Scientist: The target is an NTR domain-containing protein from Dreissena polymorpha, possibly just one domain of it: MVVKISSEKDAVKRRKLRRPVEALMDYACNFEKANFVVRVKVTKVGYNSRTEVQFARALIEETALQGDQLMREGDDMEFEWPLTCTQPELTVGKTYYIIAKDGTSFNEGYGMTRVRYQLTGTALVIDPEFKSLLRIVMNNFVKELKKNNGCKN

The starting design is a 69-residue minibinder: QETEEERTAESKRAFVELLRELVEEAELPPFSQLIEEVEDADSEDDAQPLFLRILAALSTASADALLRQ

Co-folded model of the target and the binder:
Amino acid sequence: MVVKISSEKDAVKRRKLRRPVEALMDYACNFEKANFVVRVKVTKVGYNSRTEVQFARALIEETALQGDQLMREGDDMEFEWPLTCTQPELTVGKTYYIIAKDGTSFNEGYGMTRVRYQLTGTALVIDPEFKSLLRIVMNNFVKELKKNNGCKN
Amino acid sequence: QETEEERTAESKRAFVELLRELVEEAELPPFSQLIEEVEDADSEDDAQPLFLRILAALSTASADALLRQ
């Protein structure tokens, strides 16, 4: 028999796992300067030898906290980080949550709008399928952000 | 029925269970230290900063900044 979580058991776990969600809310809303929370599906990974940065391109599947008008669901965005940062190896086709605390940048192509961000040492890039409880926490966190229309103080 | 003390204890256990699940199969050196700190956590307030440090280690994009806190 496979363990399954009914809607009632999900409600009980949401109540029990409120503290991790509050920690993420506090991190995203009160301690961080960067202003977005997105769920993305990675479509490309690479390395730019001229600028010596690793980069990824992803499709935005869900925007829980929009940092600018270019972070809309369905848009592409790109991330880059210097090789001196230890970044988990991102897998093309997988979904990740990105919680960024630092500034943003973008590179606009000719006639195209793209979202591109420089990730810093305070950004969180989270694989929600790492553990089932983490997936539940991330789902609840995004739901809370959407319920509040972002960070409501 | 659940008293307020029982609800608080269960919330603490659930948070610690989440932390243990996140670090349980980790083989990286920062995780072994975090496992010991999770086992020593006495309250939900102790567990909150550990949670963020574990998430940073999993993301590795911010591991140095958060793990040194």

Where do they meet?

Colleague: Binder helices 1 and 3 cover a largely hydrophobic target surface: a helix bearing Arg19, Pro20, Ala23, Leu24 and Tyr27, a strand from Leu124 to Ile126, and nearby Phe130, Leu133 and Leu134. All structures and effects here come from computational prediction, with no experimental confirmation. Each step is compared with the reference, the best design so far.

Scientist: What does Q48R do in helix 3?

Colleague: It is expected to help, and joins the reference. Binder Gln48 rests against target Ala23. Arginine keeps that contact and adds a salt bridge to target Asp26, so the gain plausibly comes from pairing opposite charges.

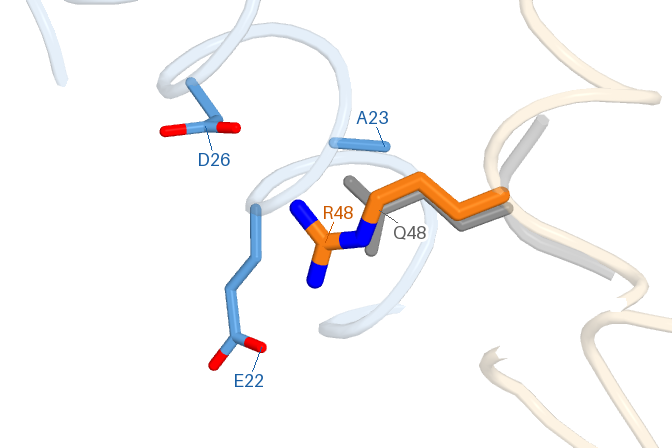
Q48R beside target Glu22, Ala23 and Asp26, with the old side chain gray, the new one orange and target residues blue. The close-ups each come from a single predicted structure, whose polar contacts are dashed; the text follows the consensus of the predictions, so the two can differ.

Scientist: And L58F, further along that helix?

Colleague: The predicted effect is strongly negative. Binder Leu58 lies against target Phe130, but with phenylalanine no reliable complex emerges. The larger ring may be hard to accommodate in this design.

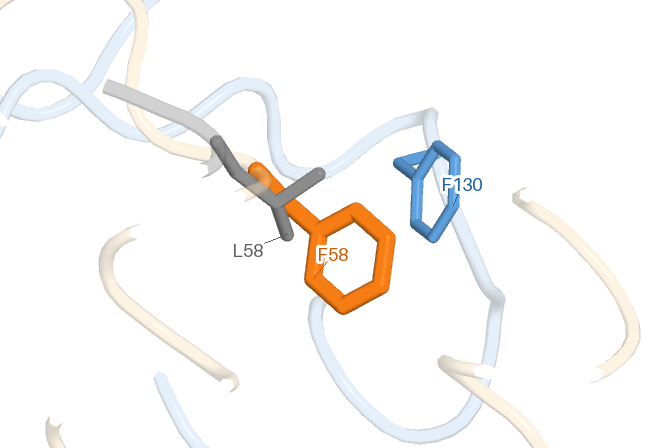
L58F with target Phe130.

Scientist: How about F15T+E44I?

Colleague: That pair is predicted to be very harmful, leaving the binder's placement uncertain. Phe15 in helix 1 covers target Arg19 and Pro20, while Glu44 in helix 3 forms a salt bridge with that arginine, though it also sits near the like-charged target Glu22. The step removes both an aromatic surface and a charge, so I can't divide the blame.

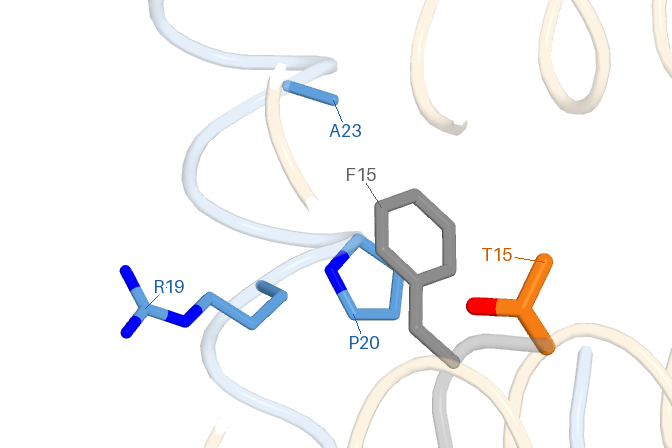
F15T laid onto the earlier pose, with target Arg19, Pro20 and Ala23.

Scientist: What happens with D45S?

Colleague: The design is much more likely to bind, by the model, and becomes the reference. Neither residue at this helix 3 position keeps in contact with the target. Binder Lys12 now touches target Arg19, and binder Glu44 lets go of it, which hardly explains so large a gain. Shedding negative charge may suit the acidic target Glu22 and Asp26, but that is conjecture.

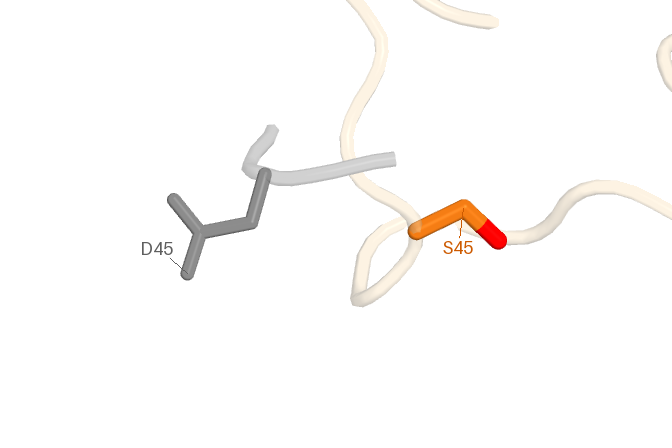
D45S, with the old binder laid onto the new pose and no target residue close enough to draw.

Scientist: Suppose we take L58F+S62Q.

Colleague: It is expected to hurt badly. In the reference, binder Leu58 meets target Phe130, and Ser62, in the loop after helix 3, meets target Cys85. Both side chains grow, and the complex can no longer be modelled with confidence. Given the earlier L58F result, glutamine need not be the cause.

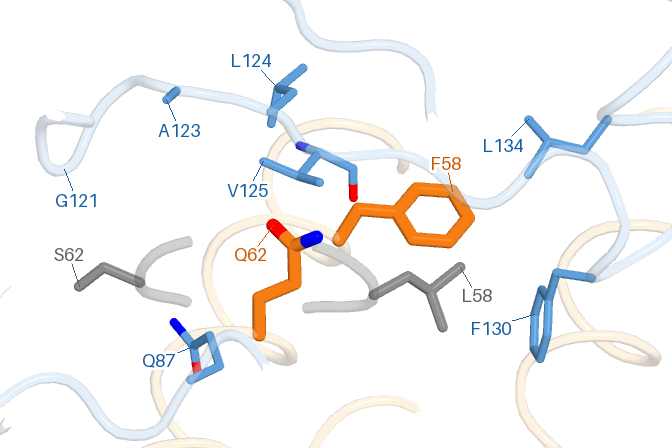
L58F+S62Q laid onto the earlier pose, with target residues including Leu124, Val125, Phe130 and Leu134.

Scientist: And S59T?

Colleague: By the model, this variant is far less likely to bind. Binder Ser59, late in helix 3, sits against target Leu124 and Val125 and hydrogen-bonds to the latter's backbone. Threonine gives no dependable pose. It keeps the hydroxyl, but its extra methyl may crowd the strand in this arrangement.

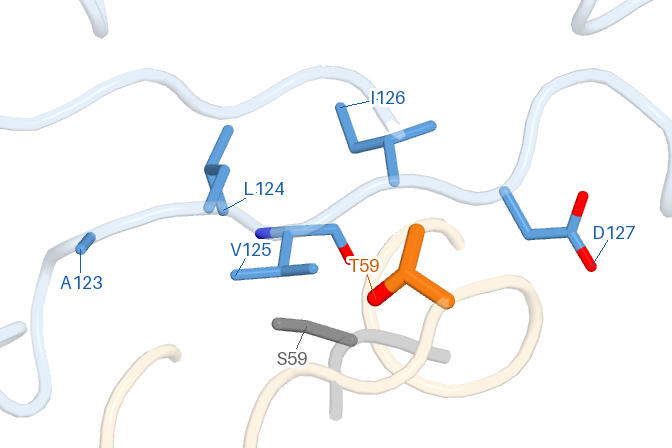
S59T beside the target stretch from Ala123 to Asp127.

Scientist: What about P49I+S59T?

Colleague: The predicted effect is positive, and both replacements enter the reference. In helix 3, binder Pro49 has no lasting contact, whereas isoleucine reaches target Tyr27 and Phe31. The binder shifts, and its Thr59 hydrogen-bonds to the backbone of target Asp127 and lies against Phe130. In helix 1, Glu10 trades its salt bridge with target Lys16 for one with Arg19.

Scientist: Why would threonine behave differently now?

Colleague: Perhaps the hydrophobic contact at position 49 supports a pose with room for it. P49I never appears alone, though, so the gain belongs to the pair.

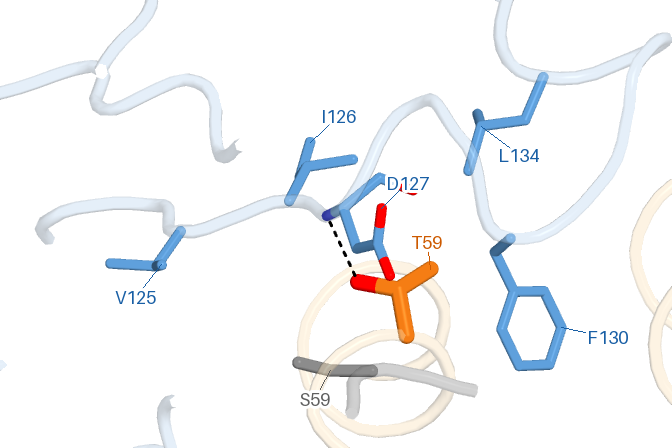
S59T, with the old binder laid onto the new pose, near target Val125, Ile126, Asp127, Phe130 and Leu134.

Scientist: Where does E25S+A65G leave us?

Colleague: It is predicted to be harmless but no better, so the reference stays. Binder Glu25, in a loop, has no persistent partner by now, while serine gains a backbone hydrogen bond with target Lys131. In helix 4, glycine gives up Ala65's faint contact with target Thr86, and binder Gln69 loses its hydrogen bond there too. These changes may cancel, or simply matter little.

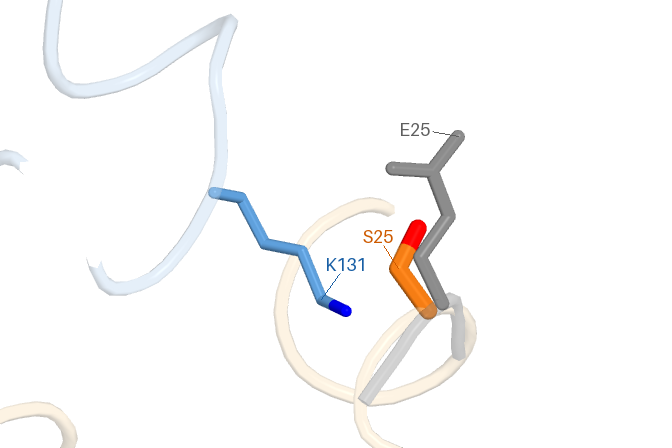
E25S with target Lys131.

Scientist: What does L52A change?

Colleague: The predicted effect is neutral, and we keep leucine. Binder Leu52, midway along helix 3, touches target Ala23, Leu24, Tyr27 and Leu124; alanine retains only Tyr27. Its neighbours may compensate: binder Leu55 picks up target Leu24, and binder Arg53 meets target Tyr27 and hydrogen-bonds to the Gly121 backbone.

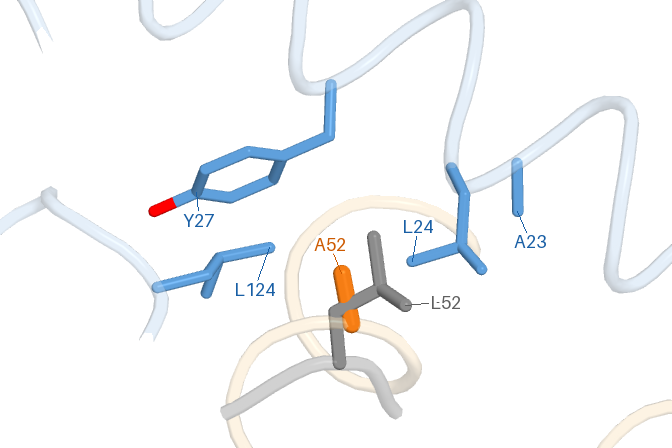
L52A among target Ala23, Leu24, Tyr27 and Leu124.

Scientist: And A26S in the binder loop?

Colleague: It is expected neither to help nor to hurt, so it isn't retained. Both alanine and serine stay clear of the target. A salt bridge appears between binder Glu24 and target Lys131, without any evident benefit.

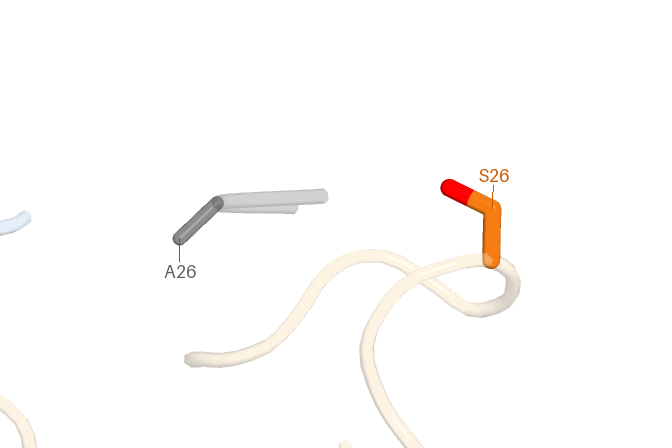
A26S, with the old binder laid onto the new pose and no target residue within drawing range.

Scientist: How does A56V fare?

Colleague: It is predicted to be harmful. Binder Ala56 in helix 3 just grazes the target strand from Leu124 to Ile126. Valine presses on Leu124, and binder Gln69 loses its hydrogen bond to target Thr86. I suspect the branched side chain makes the helix sit less well against the strand.

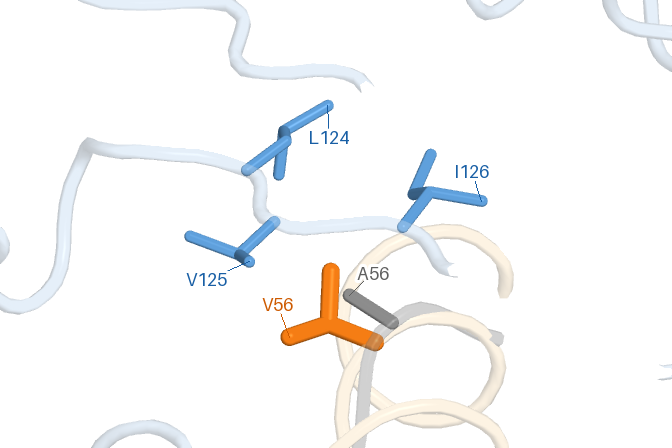
A56V facing target Leu124, Val125 and Ile126.

Scientist: And the same replacement in helix 4, A65V?

Colleague: The design is about as likely to bind as before, by the model, and the reference stands. Valine makes fuller contact with target Thr86 than alanine does, but extra hydrophobic surface at this polar edge seems to add little.

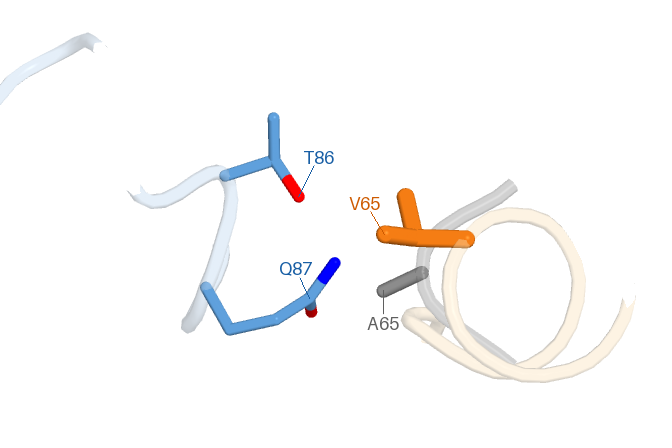
A65V near target Thr86 and Gln87.

Scientist: What about L58I?

Colleague: It is predicted to be harmless, with no gain to carry forward. Since the pose shifted, binder Leu58 only brushes target Phe130, and isoleucine sits against it more fully. Binder Ala61 also reaches target Glu89, while the bond from binder Gln69 to target Thr86 disappears. Either aliphatic shape apparently fits.

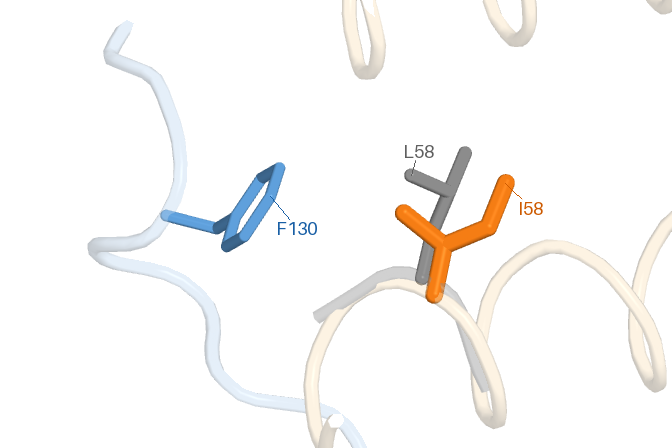
L58I beside target Phe130.

Scientist: Does I49L make a difference?

Colleague: The predicted effect is negligible, so isoleucine stays. Leucine keeps the contact with target Tyr27 but loses Phe31, and binder Gln69 again loses its bond. A similarly sized hydrophobic group against the tyrosine seems sufficient.

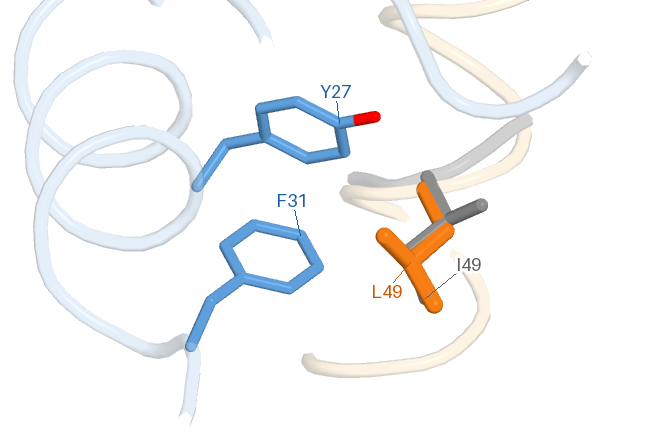
I49L with target Tyr27 and Phe31.

Scientist: And A26G+I49S?

Colleague: Together they are expected to hurt. Binder position 26 stays off the target, while Ser49 loses isoleucine's hold on target Tyr27 and Phe31. Binder Arg48 also loses a salt bridge to target Glu22. A small polar residue probably serves those aromatic rings poorly, although glycine could also contribute by loosening the loop.

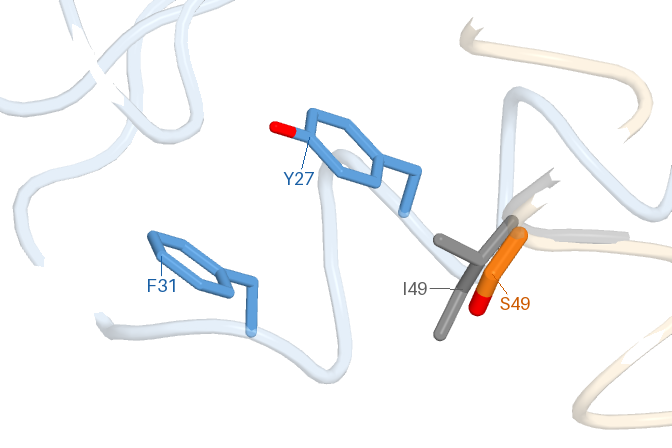
I49S with target Tyr27 and Phe31.

Scientist: What comes of L52F?

Colleague: The predicted effect is sharply negative, with no trustworthy pose. Binder Leu52 fits among target Ala23, Leu24, Tyr27 and Leu124. Since alanine is tolerated, this space seems to forgive a smaller side chain but lack room for a ring.

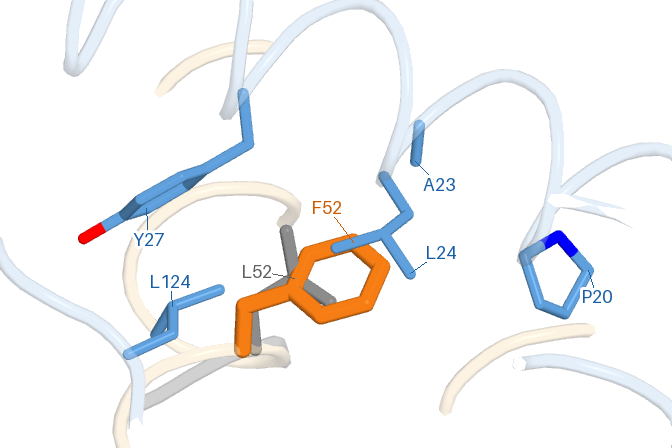
L52F surrounded by target Pro20, Ala23, Leu24, Tyr27 and Leu124.

Scientist: How about E10D+L58F?

Colleague: This pair is predicted to be helpful and becomes the reference. Binder Asp10 keeps glutamate's salt bridge to target Arg19 on a shorter side chain. Phe58, like the leucine before it, only skims target Phe130, and binder Leu22 gains contact with target Leu134. The shifted pose may leave room for a ring that earlier designs could not accept. The contacts don't clearly explain the gain, and neither replacement can be credited separately.

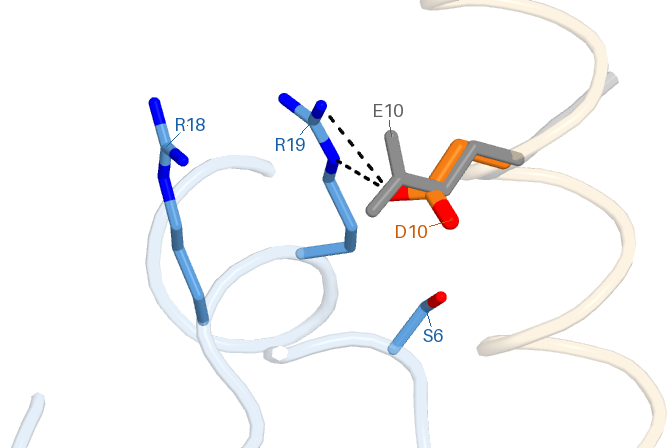
E10D near target Ser6, Arg18 and Arg19.

Scientist: Which design is best overall?

Colleague: That one, carrying E10D+D45S+Q48R+P49I+L58F+S59T. By the model, it is far more likely to bind than the starting design, and its interface is confidently predicted.

Its sequence is: QETEEERTADSKRAFVELLRELVEEAELPPFSQLIEEVEDADSESDARILFLRILAAFTTASADALLRQ

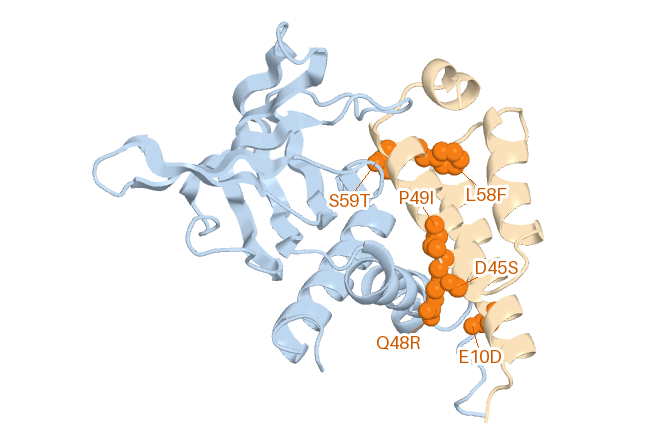
The whole final complex, with the target pale blue, the binder pale orange and side chains that differ from the start as orange spheres.

Scientist: So what does this target want from a binder?

Colleague: The predictions favor a hydrophobic centre with matched charges around it. Binder Phe15, Leu18, Leu22, Phe51, Leu52 and Leu55 cover the surface running from target Pro20 and Ala23 to Leu133 and Leu134. Position 49 appears to want isoleucine or leucine against the target's Tyr27 and Phe31 patch.

At the edges, they favor arginine at binder position 48, facing target Glu22 and Asp26, and serine over aspartate at 45. An acidic residue at 10 pairs with target Arg19. Binder Thr59 offers a hydrogen bond to the target backbone at Asp127, and binder Thr60 does so at Glu89.

Avoid a large ring at binder position 52, valine at 56, and stripping Phe15 and Glu44 together. Extra contacts from positions 25 and 65 bring no predicted gain. Treat Thr59 and Phe58 as dependent on context: each is strongly disfavored alone in an earlier design, and is favored only alongside other replacements.